The target, a cytidylate kinase-like family protein: MAVITISRKLGSMGTYVGRKLAEKLGYDYIDKNHLSKIMKEYGFSKFDNIYDTIPSMRERYDEYREMTINFLAEVILAVAQHDNVVIAGRGSFGLLDSYSDVINIRIKAPESCRVHRIMEDRNLSDRDARTLVRENDKVRRSFVESDFRFDYNNSTEFDLILDTSIIPPDLCVDWISQAYDVTNGKRDDDRPSVKTLNIEKVLAKHVSEMLERFRENKEVIENRTEE

The starting binder, a nanobody: QVQLQESGGGLVQAGGSLRLSCAASGHTLSTYAVGWFRQAPGKEREFVGAIRPPTGKTSYADSVKDRFTISRDNAKNTVYLEMNNLKPEDTAVYYCAATERYYPFLDRESYYDYWGQGTQVTVSS

Folding the sequences together gives this model.
């Protein structure tokens, strides 16, 4: 039983890898859309704006933004404590880097490969796809570095780094699953389990209920091929 | 509810070492993040470092990184600040503080609910 985080760039096939891995393990797959729904039930209706844009200097010192980031971090920890989950993005790798039952994975590919995939997937010109990829990369990096203050490119935060321009995505799924099977999702060291986190009980119960709802409505929520 | 008491302050020569203790009563500190702050005369109180449960992960202000070490002894319900290679600019009243709520960063005073009274550290040149 484990928690798996997937950090990825747009067009790397990281979303595909994460979804297929969750399917193969019988785990919940939790991404920005799931986190947004949880956040909105707690009154954070502007969560998508905070995540999807690069903040100005004034916005980075906004009290609402700080409260949103603090609560998002607590939600991610509560999701991780539920166990048997694949968590995609949102700085989860840095929040969860010190636990024995968490595996942090980075899925990447060269920019040119990602641009080409986005051109085909979204029927965009090279120019438009390149702009989208580059803007998305800036937003994702800004969120991790400005809001969570983690080094986005610190390779020491990841247990596996996989390049889908050379490693087919389905093979990435197989390798991650095999690593999980061999390790039983547990590091060989003295780190504590996510189960020892002191999560507020009302939040933990609410997250568990939301995960159950997501399972019941899986095809509606996860009916996307790549983000 | 949680009462914090710092100890171990005093006068020390530059280059010397000192260990501060933050002992708690009322509740165990094992589920609390504990931060150290300091206030020099005429200056605002500033973050020194913190330790968070359950991992024991520590963080430090740049000015004390590699010189100060925070550790926790759950059996004694105590958090320590070991200060090495002390400099005159480390002279301040040192406070420990605790919170049970999760924050991704522990470097803001407003995140901490419980505060000790402070202990004076004076570093002579």
């Amino acid at each position: 039983m484990a928690v798996i985080t997937i950090s990825r760039k747009l067009g790397s096939m990281g979303t595909y890898v994460g979804r297929k891995l969750a399917e193969k393990l019988g785990y919940d797959y939790i991404d920005k859309n799931h986190l947004s729904k949880i956040m909105k039930e707690y009154g954070f209706s502007k969560f998508d704006n905070i995540y999807d844009t690069i903040p100005s200097m004034r916005e980075r010192y906004d009290e609402y933004r700080e409260m949103t980031i603090n609560f998002l971090a607590e939600v991610i920890l509560a999701v991780a404590q539920h166990d048997n989950v694949v968590i995609a993005g949102r700085g989860s790798f840095g929040l969860l880097d010190s636990y024995s039952d968490v595996i942090n994975i980075r899925i990447k590919a060269p920019e040119s490969c990602r641009v080409h995939r986005i051109m085909e997937d979204r029927n965009l010109s090279d120019r438009d796809a390149r702009t989208l990829v580059r803007e998305n990369d800036k937003v994702r990096r800004s969120f991790v570095e400005s809001d969570f203050r983690f080094d986005y490119n610190n390779s020491t935060e990841f247990d596996l780094i996989l390049d889908t321009s050379i490693i087919p995505p389905d093979l990435c799924v197989d390798w991650i699953s095999q690593a999980y099977d061999v390790t039983n999702g547990k590091r060989d060291d003295d780190r504590p389990s996510v189960k020892t986190l002191n999560i507020e009980k009302v939040l933990a119960k609410h997250v568990s209920e939301m995960l159950e709802r997501f399972r019941e409505n899986k095809e509606v929520i996860e009916n996307r091929t790549e983000e | 509810q949680v009462q914090l008491q710092e100890s171990g302050g005093g006068l020390v020569q530059a280059g010397g070492s000192l260990r501060l203790s933050c002992a708690a009563s009322g509740h165990t500190l094992s589920t609390y993040a504990v931060g150290w702050f300091r206030q020099a005369p005429g200056k605002e109180r500033e973050f020194v470092g913190a330790i968070r449960p359950p991992t024991g992960k520590t963080s430090y202000a740049d000015s004390v990184k590699d010189r100060f070490t925070i550790s926790r002894d759950n059996a004694k319900n105590t958090v320590y600040l070991e200060m090495n290679n002390l400099k005159p600019e480390d002279t301040a009243v040192y406070y420990c503080a605790a919170t049970e709520r999760y924050y991704p960063f522990l470097d803001r005073e407003s995140y901490y609910d419980y505060w000790g009274q402070g202990t004076q550290v004076t570093v002579s040149s």

The site combined a helical face of the target, including Glu66, Asn70, Ala73 and Leu77, with loops around Asp97, Arg149 and Asn198. The nanobody's CDR3 loop covered the helical face, while CDR2 sat against the target's Asp97 to Tyr99 and Pro192. Numbering is sequential along each chain rather than by an antibody scheme. All structures and binding effects here are computed predictions, not measurements.

The first mutant was T55V/Y102I/F105Q. The binder's Thr55 had touched the target's Ser98, Tyr99 and Pro192; Tyr102 had covered Ala73, Leu77 and Leu95; and Phe105 had rested on Asp147 to Arg149. Swapped into the starting design, these mutations impaired predicted binding. No reliable pose emerged, though losing two aromatic rings may have cost packing.

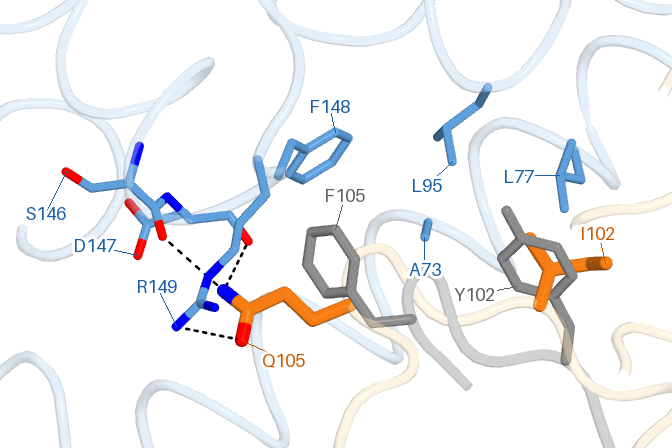
Y102I/F105Q near the target's Leu77 and Phe148, with old side chains gray, new ones orange and target residues blue. Dashes in these pictures mark polar contacts in a single prediction; some don't hold up in repeat predictions, and the text doesn't count them.

P54A/R101N replaced a proline lying against the target's Tyr99, Pro192 and Thr196, and an arginine with no steady partner. Relative to the start, the modelled interaction was far weaker. The binder could not be placed with confidence; perhaps proline's rigidity had helped shape CDR2.

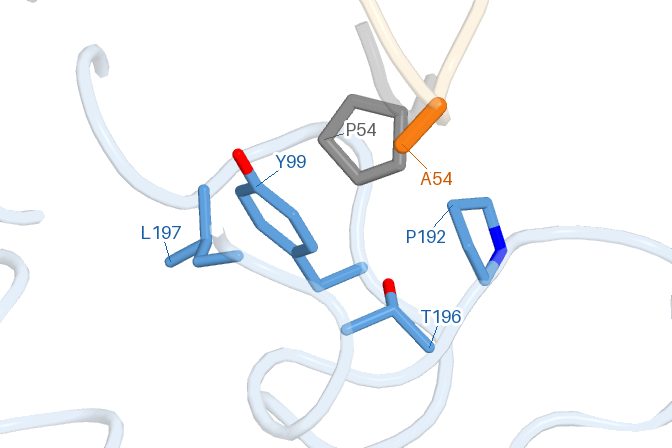
P54A laid onto the earlier pose, near the target's Tyr99 and Pro192.

Y102W/Y103T/Y111H changed three tyrosines: Tyr102 on the target's hydrophobic patch around Leu77, Tyr103 against Asn70, and Tyr111, hydrogen-bonded to Glu66. The target was predicted to find this mutant a tighter partner, and it became the best design so far. Trp102 kept the patch and also reached the target's Phe150, Thr103 hydrogen-bonded to Asn70, and His111 bonded to both Glu66 and Asn70. The larger ring and the new bonds could each have helped.

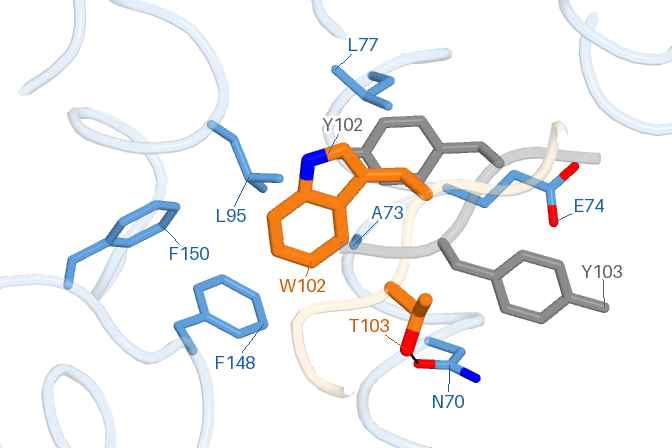
Y102W/Y103T beside the target's Asn70, Leu77 and Phe150.

P104D/D107Y/R108H was built on that design. Pro104 had touched the target's Ile69 and Asp147 to Arg149, while Asp107 and Arg108 had formed salt bridges with the target's Arg149 and Glu66, respectively. With these mutations, computed affinity fell sharply. There was no dependable pose, but removing two complementary charges is a plausible cause.

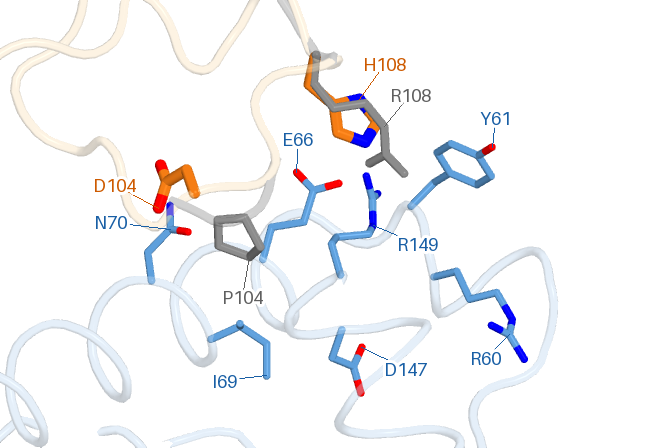
P104D/R108H laid onto the earlier pose, near the target's Glu66 and Asp147.

P104A/F105T/R108Y altered the same proline and arginine, plus Phe105, now against the target's Glu66, Ile69, Asn70 and Arg149. It appeared to impair modelled binding severely. The pose was again uncertain, so lost bulk and a lost salt bridge are only suspects.

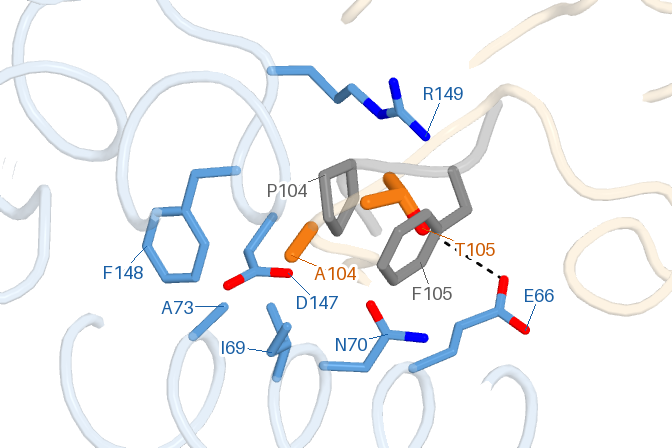
P104A/F105T near the target's Ile69, Phe148 and Arg149.

T99V/P104I paired a threonine that had no steady target contact with the proline beside the target's Ile69 and Phe148. It was predicted to make a better binder, and both mutations were carried forward. Ile104 packed against the target's Phe148 and made a backbone hydrogen bond to Asn70. Replacing proline frees a backbone NH, which might explain the gain, although Val99, still without a partner, could have helped indirectly.

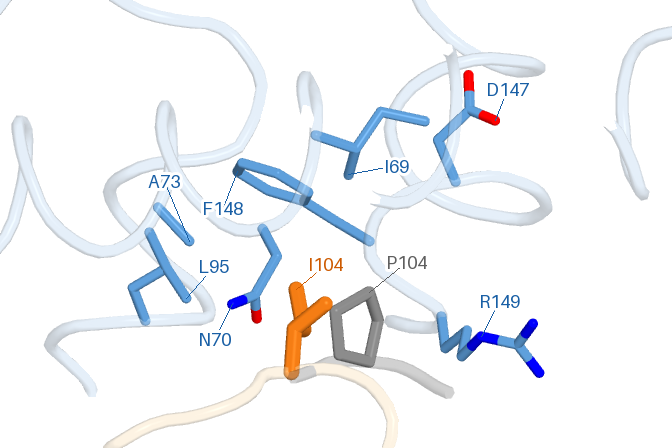
P104I beside the target's Asn70 and Phe148.

Next came P54W/T55I/F105Y. Pro54 had touched the target's Tyr99, Pro192 and Leu197, Thr55 its Ser98 and Tyr99, and Phe105 the surface around Glu66 and Arg149. These swaps impaired predicted binding. Tyr105 gained a hydrogen bond to the backbone of the target's Glu66, but the binder's His111 lost its bond to that residue, and both CDR2 positions left Tyr99. The losses presumably outweighed the gains.

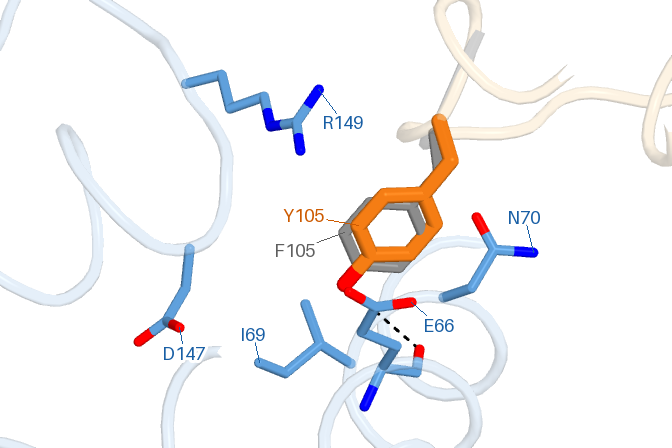
F105Y beside the target's Glu66, Asn70 and Arg149.

P54G/W102Y/F105P changed that proline and phenylalanine along with Trp102, then against the target's Glu74, Leu77 and Leu197. Relative to the best design so far, the computed interaction was much weaker. The pose shifted, Gly54 only grazed the target, and the binder's Lys57 lost its salt bridge to Asp97. Loosening one loop with glycine while constraining another with proline may have spoiled the fit.

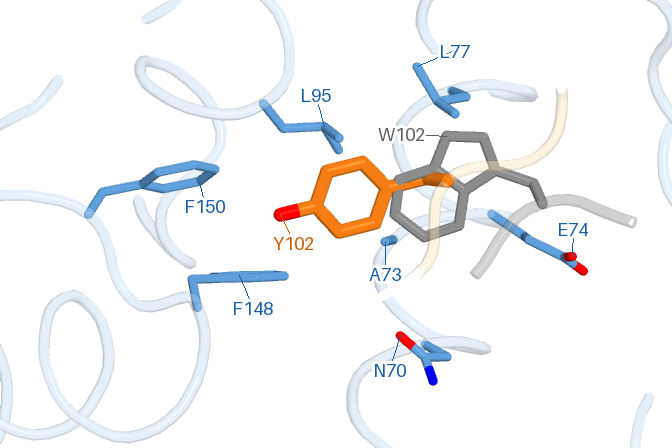
W102Y near the target's Ala73, Leu95 and Phe150.

P54R/I104T replaced the proline on the target's Tyr99 and the isoleucine on its Phe148. The target was expected to find this a far looser partner. No trustworthy pose was available, but charged or polar groups probably suited those aromatic neighbors poorly.

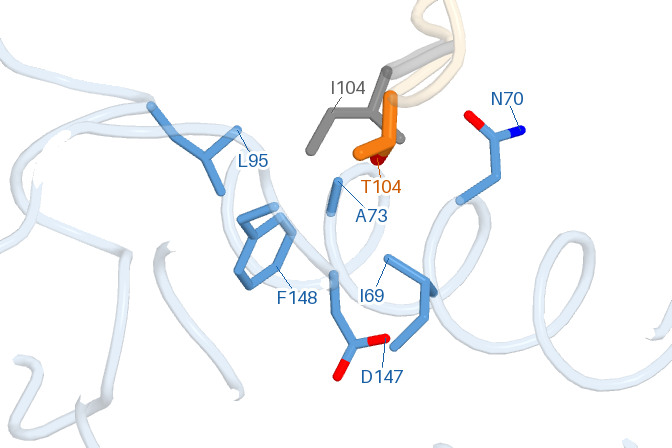
I104T near the target's Ile69, Asn70 and Phe148.

F105I/R108V put branched hydrophobic side chains in place of the ring against the target's Ile69 and Arg149 and the arginine paired with Glu66. Predicted affinity dropped steeply, leaving no clear pose. Valine cannot form a salt bridge and isoleucine lacks a flat face, and either loss could have mattered.

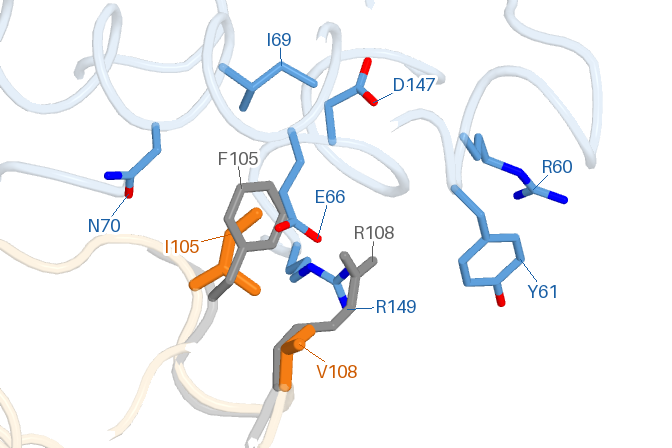
F105I/R108V laid onto the earlier pose, near the target's Glu66 and Arg149.

T31D/T103Y changed a CDR1 threonine that brushed the target's Asn198 and a CDR3 threonine hydrogen-bonded to Asn70. It appeared to improve modelled binding greatly and became the best design so far. Asp31 hydrogen-bonded to the target's Asn198, while Tyr103 bonded to Asn70 through its backbone and covered Glu74 and Leu77, which the binder's Trp102 vacated. Tyr103 restored the starting residue, a reminder that a mutation in a successful group need not have caused the success. The same caution applies to this pair.

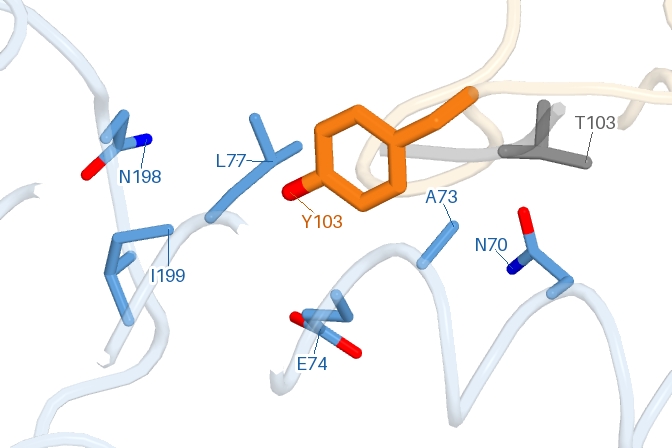
T103Y beside the target's Asn70, Glu74 and Leu77.

R101G/S110N followed. The binder's Arg101 now had a salt bridge to the target's Glu74, contact with Glu200 and a backbone hydrogen bond to Asn70, whereas Ser110 only skimmed Glu63. The mutant was predicted to be a much poorer binder. Neither new residue held a steady contact, suggesting that the arginine's fit to this acidic patch was the main loss.

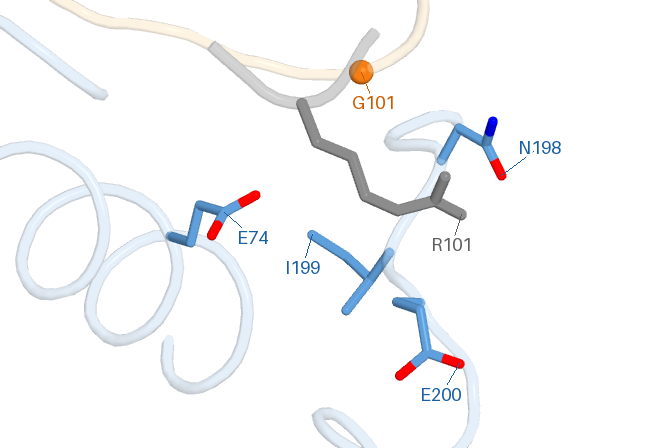
R101G near the target's Glu74 and Glu200.

In D31S/R52W/D107E, the old Asp31 had bonded to the target's Asn198, Arg52 had lightly touched Gly94 and Leu95, and Asp107 had paired with Arg149. Swapping these in badly impaired computed binding. Ser31 lost the hydrogen bond and Trp52 found no steady partner. Glu107 kept the salt bridge but lay near the target's Glu66, so repulsion may have added to the cost.

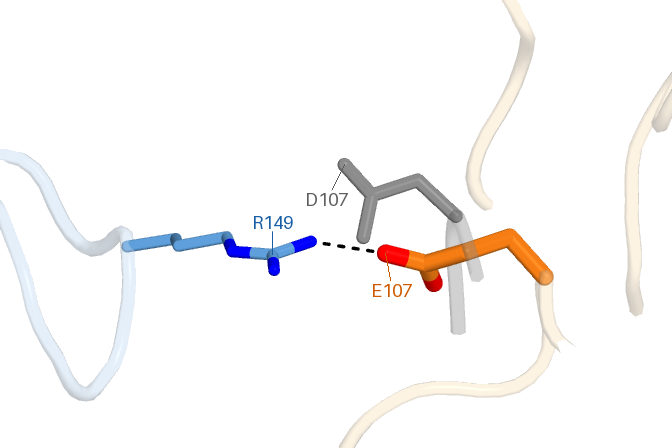
D107E beside the target's Arg149.

K57L/Y103V replaced the lysine bonded to the target's Asp97 and Gly94 backbone, and the tyrosine over Glu74 and Leu77. It made the predicted interaction far weaker. With no convincing pose to inspect, the missing charge and ring are only likely explanations.

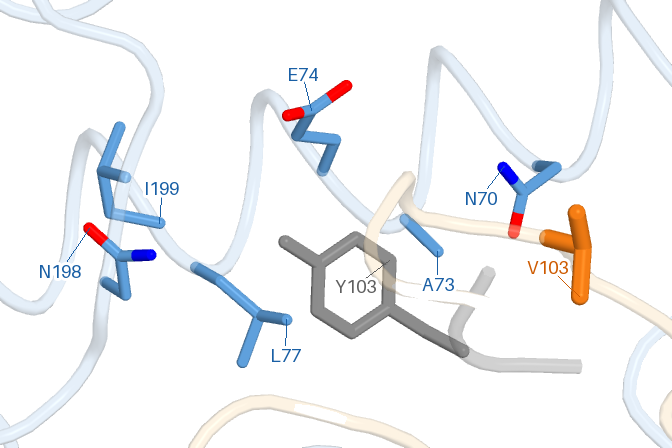
Y103V laid onto the earlier pose, near the target's Glu74 and Leu77.

R52I/Y103Q changed the same tyrosine and the arginine at the edge of the target's Gly94 and Leu95. The target was predicted to find it a much looser partner. Ile52 made no steady contact, Gln103 scarcely reached the target's Asn70, and the binder's Asp31 and Arg101 lost hydrogen bonds. The tyrosine ring may have steadied the wider interface, though an effect of R52I cannot be excluded.

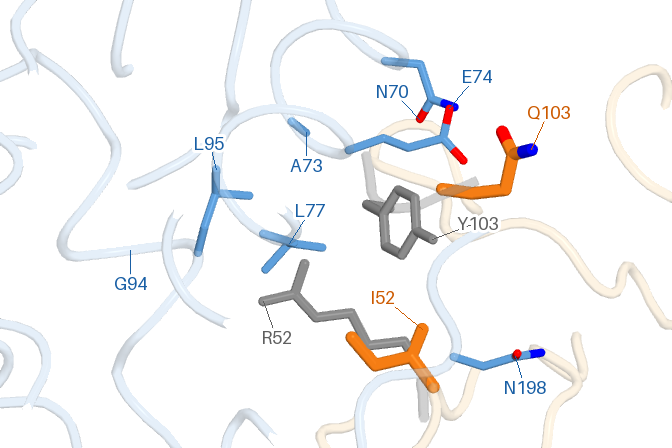
R52I/Y103Q near the target's Asn70, Leu77 and Leu95.

The best design overall carried T31D/T99V/Y102W/P104I/Y111H and was predicted to bind far better than the start, with a confidently modelled interface.

Its sequence: QVQLQESGGGLVQAGGSLRLSCAASGHTLSDYAVGWFRQAPGKEREFVGAIRPPTGKTSYADSVKDRFTISRDNAKNTVYLEMNNLKPEDTAVYYCAAVERWYIFLDRESHYDYWGQGTQVTVSS

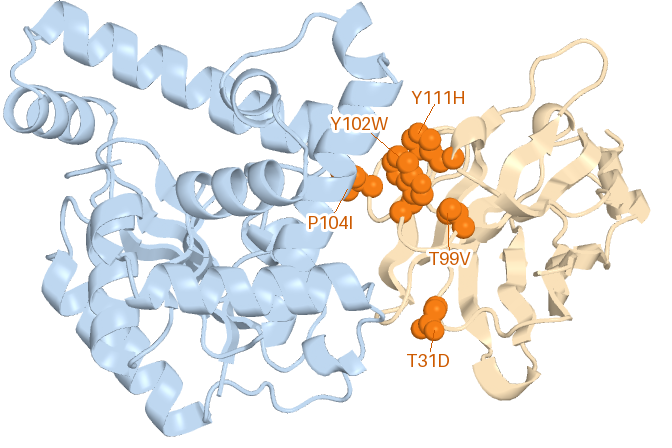
The final complex, with the target pale blue, the binder pale orange and side chains that differ from the start as orange spheres.

For this target, the predictions favor a bulky CDR3 core: Trp102 against the target's Glu66, Met67 and Asn70, Tyr103 over Glu74 and Leu77, Ile104 on Ile69 and Phe148, and Phe105 against Ile69 and Arg149. Around that core they favor matched charges, with the binder's Lys57, Arg101 and Arg108 facing the target's Asp97, Glu74 and Glu66, and the short Asp107 facing Arg149. Hydrogen bonds from the binder's Asp31 and Glu100 to Asn198, and from His111 to Glu66, complete the rim, while Pro54 and Thr55 sit on the target's Tyr99 and Pro192.

The predictions argue against removing those charges, crowding the target's Glu66 with another acid, or replacing the binder's Pro54 or Phe105. Because every mutation arrived with others, these are best read as patterns across mutants rather than effects of single residues.